# Changing a nanobody's side chains against a viral CSD protein

The target is the CSD domain-containing protein of Florenciella sp. virus SA2.

Target sequence: MQELYQVKWFSKKKGYGFVEGKDHNEYFVHHTDIQVENGFRYLKQGELIVGVPEKMENDKVKLARIASPMEGGHLMCEVEKLNSHSRRENREEDDI

Starting nanobody, numbered sequentially rather than by an antibody scheme: EVQLVESGGGLVQAGGSLRLSCVASGIDTTLLFSAWYRQPPGNERDWVATIFDDFPTYADSVKGRFTVSRDNAKNTLYLQMNSLEPEDTATYYCWDYIKQIWGQGTLVTVSS

Structure prediction before any mutation:
Amino acid sequence: MQELYQVKWFSKKKGYGFVEGKDHNEYFVHHTDIQVENGFRYLKQGELIVGVPEKMENDKVKLARIASPMEGGHLMCEVEKLNSHSRRENREEDDI
Amino acid sequence: EVQLVESGGGLVQAGGSLRLSCVASGIDTTLLFSAWYRQPPGNERDWVATIFDDFPTYADSVKGRFTVSRDNAKNTLYLQMNSLEPEDTATYYCWDYIKQIWGQGTLVTVSS
Repeated sequence: MQELYQVKWFSKKKGYGFVEGKDHNEYFVHHTDIQVENGFRYLKQGELIVGVPEKMENDKVKLARIASPMEGGHLMCEVEKLNSHSRRENREEDDI
Repeated sequence: EVQLVESGGGLVQAGGSLRLSCVASGIDTTLLFSAWYRQPPGNERDWVATIFDDFPTYADSVKGRFTVSRDNAKNTLYLQMNSLEPEDTATYYCWDYIKQIWGQGTLVTVSS
């Protein structure tokens, strides 16, 4: 499934939020559906993602298997962790 | 080697305008799938605008004031910022979804 969704909001504290599809419908997202291997799982407002719509028991629809829109790419929760670490290492290496 | 280089930042008075540029080198000429983010002093990096193909989207705080665009011939992504407010003060970064890279950032300071 290659349809794009855009994060409307996500609460790091509560571990959930909502995204909007091209159809302008809102889809529930939960941190347990975020496909990252390690680290704190969250989404950022405005972030583009892919996922699979699945029906919930309450007639609402969630996204499962949430991932970067690019194959092999990273979600912002991964990038922010990697970027902070990588930036510090790169600056120290450049100084040496 | 792929790099993104932002420019066009500076000091501007509230109500003013700036045009930011993000030039891509060493990648395909398209920047079809890219975004602007900004990091206010002491804060996390926040989304500003995205363009994928020819479809732009904007954060609510900048809608109607900022316009994202792309010049394929120059491998350049632009952010036209109008009606600037002190709250727009931040380092602005471009992000390319395809190459998964950031630029170095360009500082925008809006004085009241």

All structures and outcomes here are computed predictions, untested by experiment.

## 1. Phe52→Ile + Ile98→Leu

Swapping in Phe52→Ile + Ile98→Leu is predicted to leave an about equally good binder, so the starting design remains the running best. In CDR2, Phe52 touches target Leu4, whereas isoleucine meets target Leu48. In CDR3, either side chain at 98 rests against target Met70. One set of hydrophobic contacts seems to substitute for another.

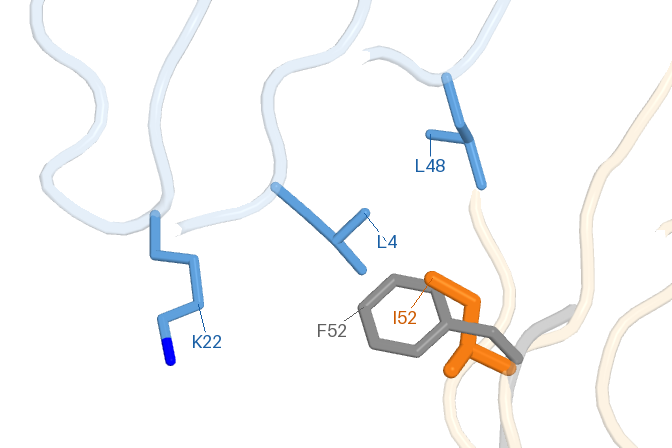
Phe52→Ile near target Leu4, Lys22 and Leu48, with the old side chain gray, the new one orange and target residues blue. Throughout, dashed lines are the polar contacts of just the one model drawn; a bond that most other predictions lack is treated as absent in the text.

## 2. Tyr97→Phe + Ile98→Val

In predicted binding, Tyr97→Phe + Ile98→Val is on par with the running best and is not kept. Tyr97 in CDR3 lies against target Leu48 and hydrogen-bonds to its backbone. Phenylalanine loses the bond but touches target Glu47 and Leu48, while Val98 still reaches target Met70. Binder Tyr37 and Thr50 gain hydrogen bonds, which may offset losses here and elsewhere.

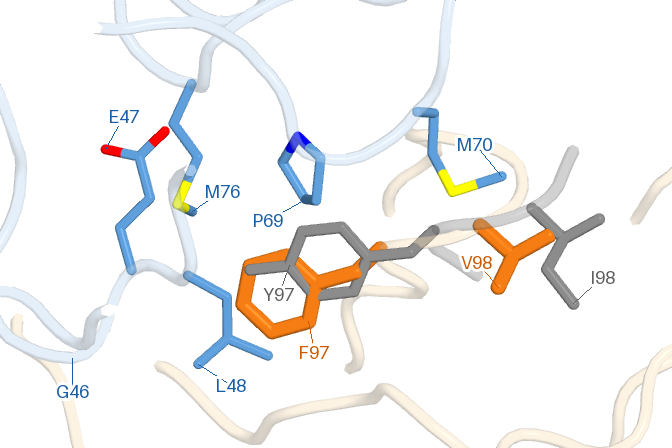
Tyr97→Phe + Ile98→Val beside target Glu47, Leu48, Pro69 and Met70.

## 3. Thr50→Ser + Tyr97→Arg

The Thr50→Ser + Tyr97→Arg variant is one to drop: it is predicted to bind far worse. Thr50 in CDR2 and Tyr97 both touch target Leu48, but the variant cannot be placed reliably. Removing a methyl group and adding a charge could each be costly beside a leucine.

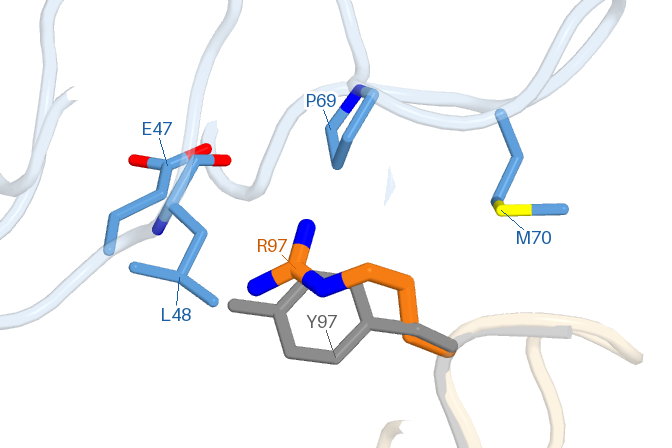
Tyr97→Arg, laid onto the earlier design's pose, near target Glu47, Leu48, Pro69 and Met70.

## 4. Thr57→Asn

Under Thr57→Asn, predicted affinity moves downward. Thr57 in CDR2 nestles against target Gln6 and hydrogen-bonds to it. Asparagine can also form hydrogen bonds, but its different shape and reach may fit less well; the variant's position is too uncertain to tell.

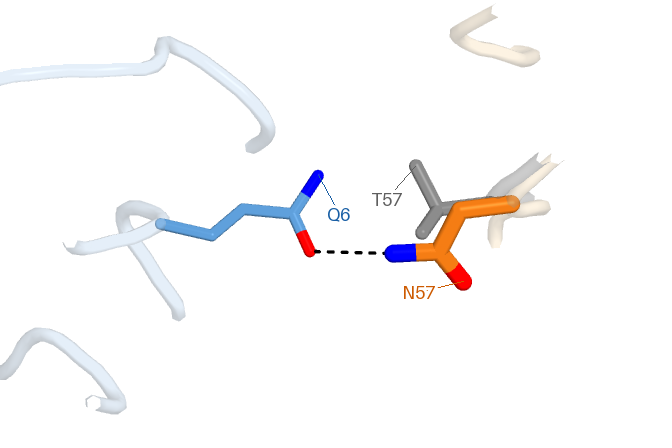
Thr57→Asn beside target Gln6.

## 5. Tyr97→Met + Gln100→Tyr

What Tyr97→Met + Gln100→Tyr does to modelled binding is reduce it sharply. Gln100 in CDR3 touches target Gly73 and bonds to the backbone of target His74, while Tyr97 holds target Leu48. No dependable complex emerges once both are replaced, and neither change can be blamed alone.

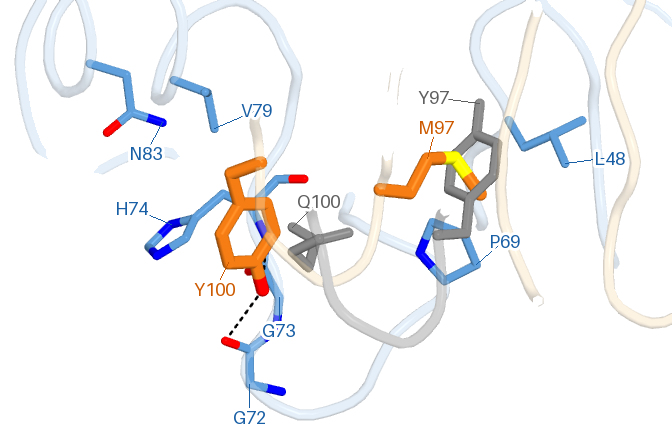
Tyr97→Met + Gln100→Tyr with target Leu48, Pro69, Gly73 and His74.

## 6. Thr57→Tyr + Tyr97→His

Swapping in Thr57→Tyr + Tyr97→His is expected to leave a much weaker binder. The original residues hydrogen-bond to target Gln6 and Leu48, respectively; the new contacts are unresolved. Tyrosine may be too bulky at 57, and histidine may be too polar a ring at 97.

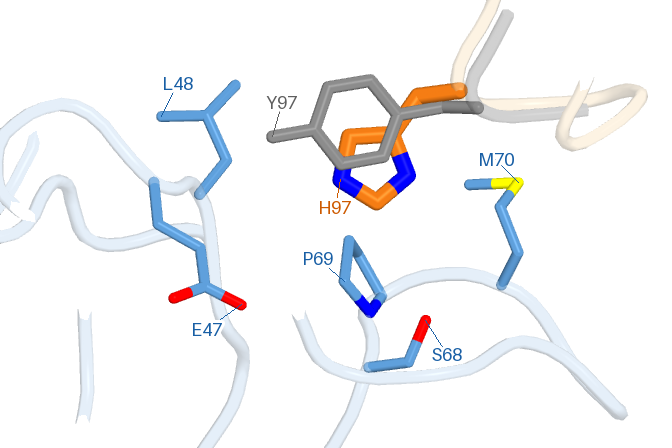
Tyr97→His near target Glu47, Leu48, Pro69 and Met70.

## 7. Phe33→Leu + Trp95→Leu

In computed binding, Phe33→Leu + Trp95→Leu makes the nanobody inferior to the running best. Phe33 in CDR1 has no consistent target contact, whereas Trp95 in CDR3 leans on target Met76. Leucine may cover that methionine less well than a broad indole ring, though the variant's placement is uncertain and the changes come together.

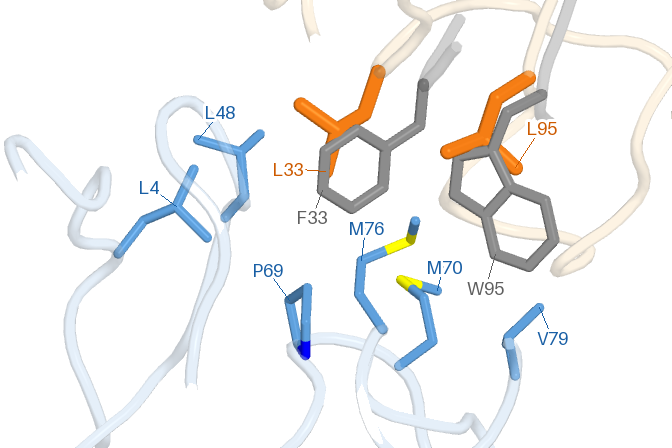
Phe33→Leu + Trp95→Leu with target Leu48, Met70, Met76 and Val79.

## 8. Tyr97→Asp

The Tyr97→Asp variant is dropped, with weaker predicted binding. It yields no trustworthy arrangement of the two proteins. A short, charged side chain is probably a poor replacement for the ring against target Leu48, and target Glu47 nearby carries the same charge.

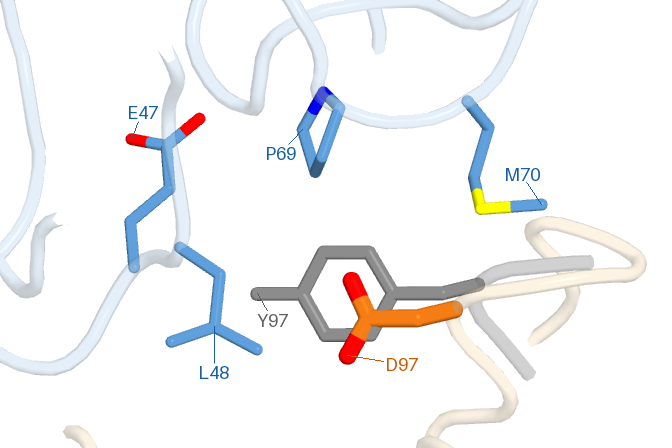
Tyr97→Asp beside target Glu47, Leu48, Pro69 and Met70.

## 9. Phe52→Tyr + Gln100→Leu

Under Phe52→Tyr + Gln100→Leu, computed affinity falls. Tyr52 keeps target Leu4 and adds target Leu48. Leu100 touches target Gly73 and His74 without glutamine's hydrogen bond. In the binder's framework, Glu44 loses its salt bridge and Arg45 its hydrogen bond to target Lys44. These shifts do not reveal which change is responsible.

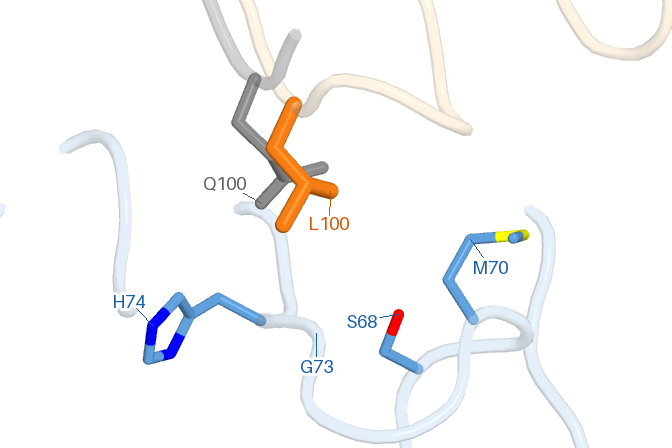
Gln100→Leu near target Ser68, Met70, Gly73 and His74.

## 10. Phe33→Leu + Ile98→Leu

Phe33→Leu + Ile98→Leu does essentially nothing to predicted binding and is not carried forward. Leu33 picks up target Leu48, and Leu98 preserves the contact with target Met70. Since Leu33 is tolerated here, losing Trp95 becomes the likelier cause of the decline in variant 7.

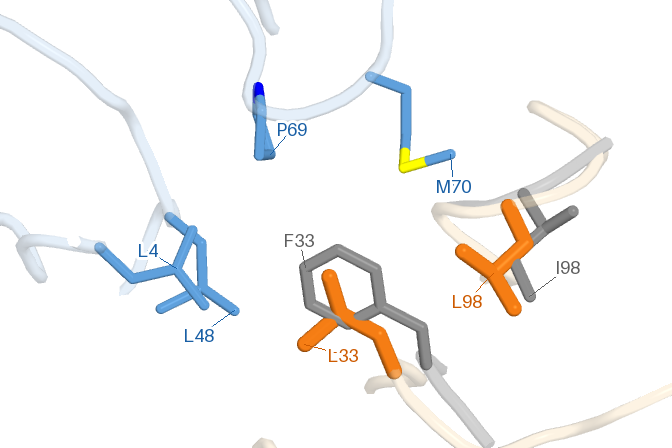
Phe33→Leu + Ile98→Leu with target Leu4, Leu48, Pro69 and Met70.

## 11. Thr50→Tyr

Swapping in Thr50→Tyr is predicted to leave a far weaker binder. Threonine sits directly against target Leu48, where a large aromatic ring may lack room. Crowding remains an inference, since the variant has no well-defined placement.

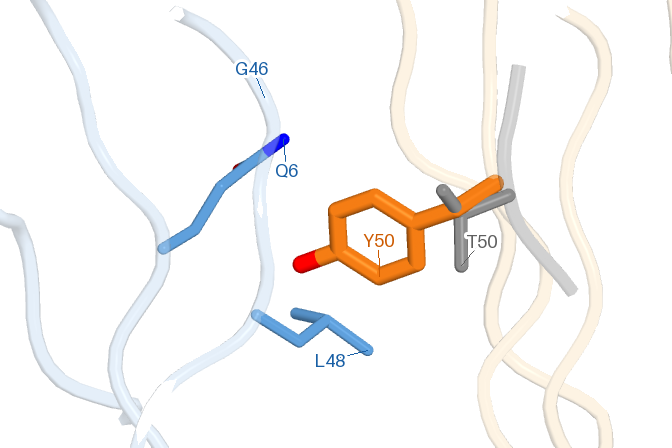
Thr50→Tyr beside target Gln6, Gly46 and Leu48.

## 12. Tyr97→Met + Ile98→Trp

For binding the target, Tyr97→Met + Ile98→Trp is predicted to be inferior to the running best. Met97 spreads across target Leu48, Pro69 and Met70 but gives up tyrosine's hydrogen bond. Trp98 retains target Met70, while binder Trp102 loses target Val79. A flexible chain may replace the ring at 97 poorly, or tryptophan may be too large at 98.

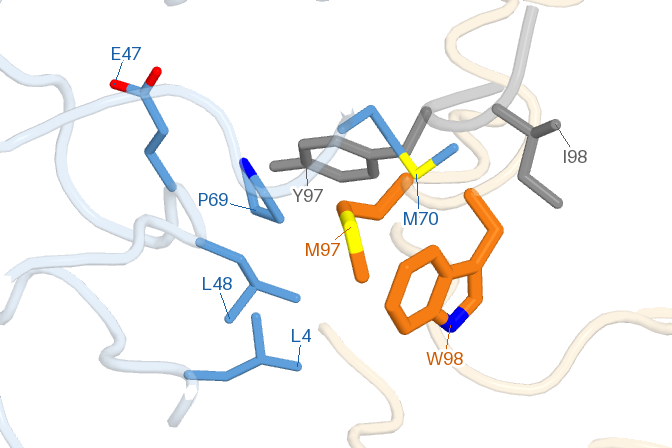
Tyr97→Met + Ile98→Trp near target Leu48, Pro69 and Met70.

## 13. Thr50→Ala

The Thr50→Ala variant is set aside, as it is expected to bind far worse. Its contacts cannot be assigned with confidence, but alanine offers less surface to target Leu48 and has no hydroxyl. With both shrinking and enlarging penalized, this position seems to need threonine's particular shape and chemistry.

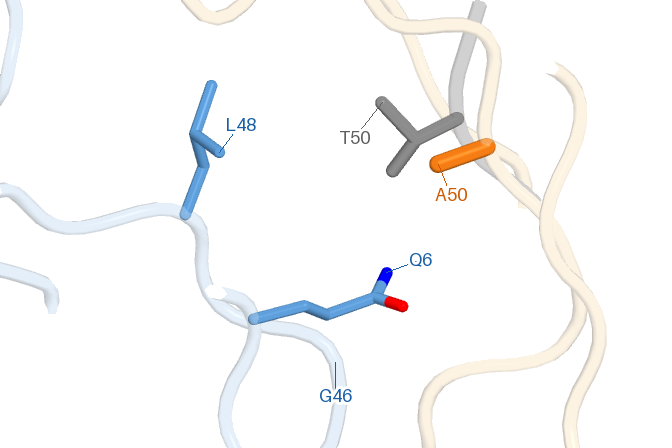
Thr50→Ala beside target Gln6, Gly46 and Leu48.

## 14. Tyr97→Gly

Under Tyr97→Gly, modelled affinity drops steeply, and no reliable complex is found. Glycine removes the whole side chain that covers target Leu48 and may also loosen CDR3. The penalty exceeds aspartate's, suggesting that avoiding charge is only part of what this position requires.

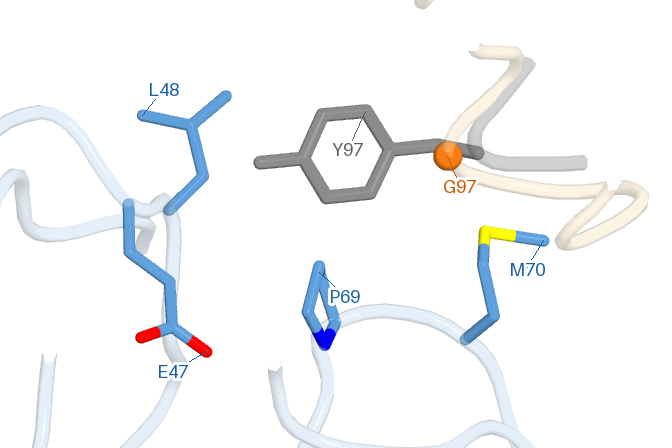
Tyr97→Gly, laid onto the earlier design's pose, near target Glu47, Leu48, Pro69 and Met70.

## 15. Pro56→Ile + Ile98→Val

What Pro56→Ile + Ile98→Val does to predicted binding is improve it, and both changes enter the running best. Neither proline nor isoleucine at CDR2 position 56 consistently touches the target, and Val98 keeps target Met70. Binder Phe52, however, now also reaches target Leu48, Pro69 and Met70, and binder Glu44 no longer lies near the like-charged target Glu80. Replacing proline may let CDR2 settle onto the hydrophobic patch, but no variant isolates either change.

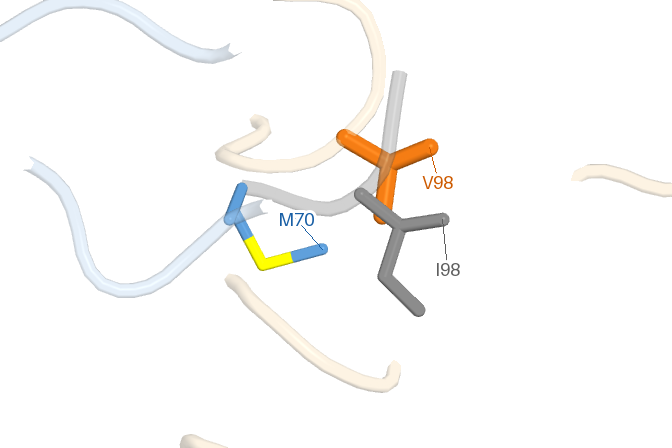
Ile98→Val beside target Met70.

## 16. Thr50→His

Swapping in Thr50→His is expected to leave a much weaker binder than the new running best. Histidine keeps the contact with target Leu48 and adds a hydrogen bond to the backbone of target Gly46, while binder Tyr97 loses its bond to target Leu48. Variant 2 tolerates that loss, so a poor fit at 50 seems the likelier explanation.

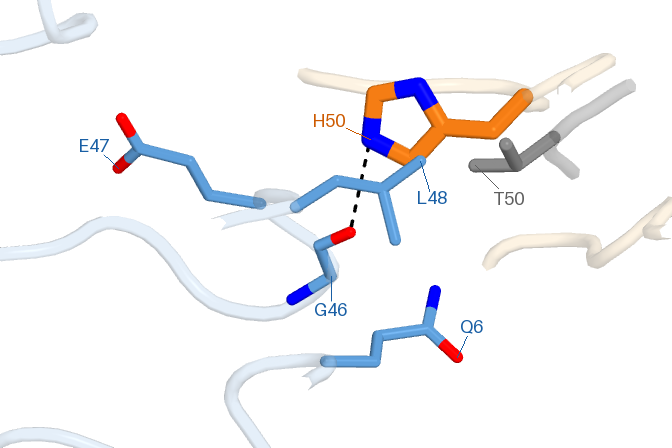
Thr50→His with target Gln6, Gly46, Glu47 and Leu48.

## 17. Phe55→Trp

In modelled binding, Phe55→Trp makes the nanobody superior to the running best, and the change is kept. In the preceding design, Phe55 in CDR2 touches only target Leu48. Tryptophan holds that contact and extends to target Leu4, Tyr5, Gln6 and Lys22. Its larger ring probably helps by covering more nonpolar surface, which even a lysine offers along its stem.

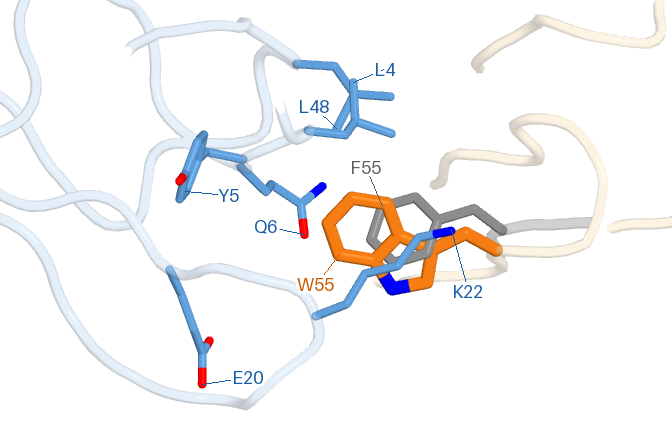
Phe55→Trp among target Leu4, Tyr5, Gln6, Lys22 and Leu48.

## 18. Gln100→Ala

The Gln100→Ala variant is a keeper: predicted to bind better, it becomes the running best. Alanine rests against target His74, giving up glutamine's hydrogen bond there and its contact with target Gly73. Binder Tyr37 gains hydrogen bonds to the backbone of target Gln45 and Glu47. Meanwhile, binder Glu44 and Arg45 release target Lys44, and Trp55 leaves target Tyr5.

A small side chain may let the binder seat more snugly. Variant 9 loses the same bonds to target His74 and Lys44, so those losses alone are unlikely to explain its decline.

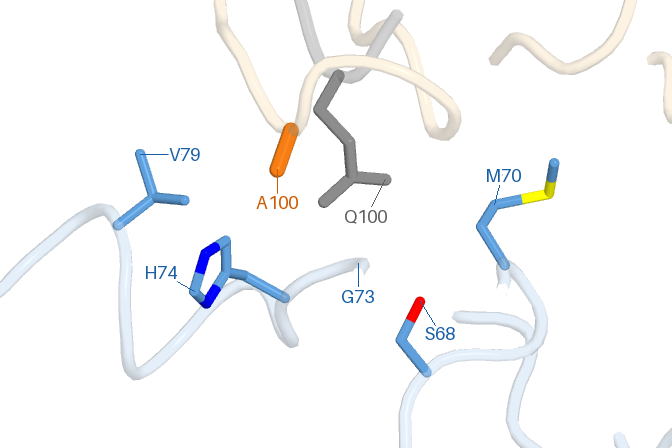
Gln100→Ala near target Met70, Gly73, His74 and Val79.

## 19. Thr30→Ser

Under Thr30→Ser, predicted affinity hardly moves, and the change is not kept. Neither side chain at this CDR1 position makes lasting contact with the target, which probably explains why the methyl group matters so little.

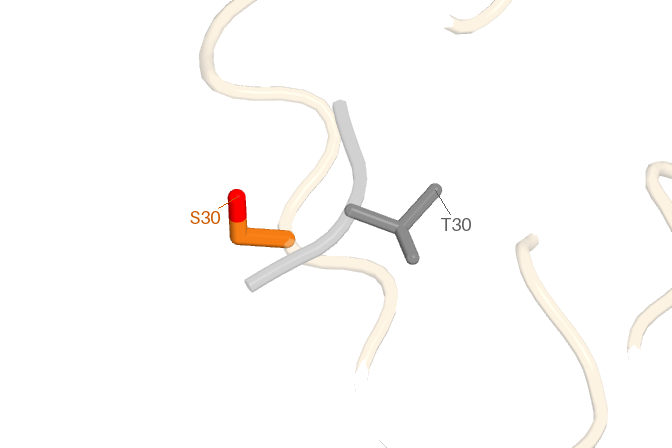
Thr30→Ser, with the old binder laid onto the new pose and no target residue close enough to draw.

## What this target wants from a binder

The best design overall is variant 18, carrying Phe55→Trp + Pro56→Ile + Ile98→Val + Gln100→Ala. It is predicted to bind far better than the starting nanobody, through a confidently modelled interface.

Final sequence: EVQLVESGGGLVQAGGSLRLSCVASGIDTTLLFSAWYRQPPGNERDWVATIFDDWITYADSVKGRFTVSRDNAKNTLYLQMNSLEPEDTATYYCWDYVKAIWGQGTLVTVSS

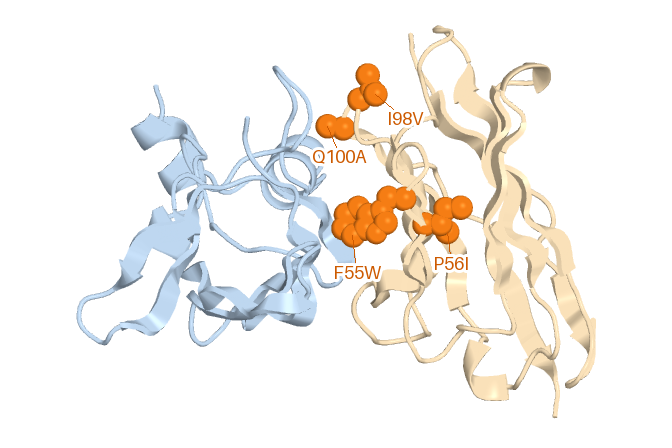
The final complex, with the target pale blue, the binder pale orange and side chains that differ from the start as orange spheres.

The predictions favor aromatic cover over target Leu4, Leu48, Pro69 and Met70, supplied by binder Phe52, Trp55 and Tyr97. Tryptophan outperforms phenylalanine at 55. In paired changes, isoleucine is tolerated at 52, phenylalanine at 97, and leucine or valine at 98. Ile56 and Val98 help as a pair, possibly by repositioning CDR2.

They also favor keeping binder Thr50 against target Leu48, Thr57 bonded to target Gln6, and a small alanine at 100 beside target His74. Binder Trp95 covers target Met76 and Val79 and is probably worth retaining. In the framework, Tyr37 and Trp102 also meet target Met76, and Trp47 lies over target Gln6, Gln45 and Gly46, though no variant tests these residues.

The predictions disfavor replacing Thr50, putting asparagine at 57, or removing the ring at 97. An added hydrogen bond is no guarantee of progress: His50 makes one and fares far worse, while Ala100 gives one up and fares better.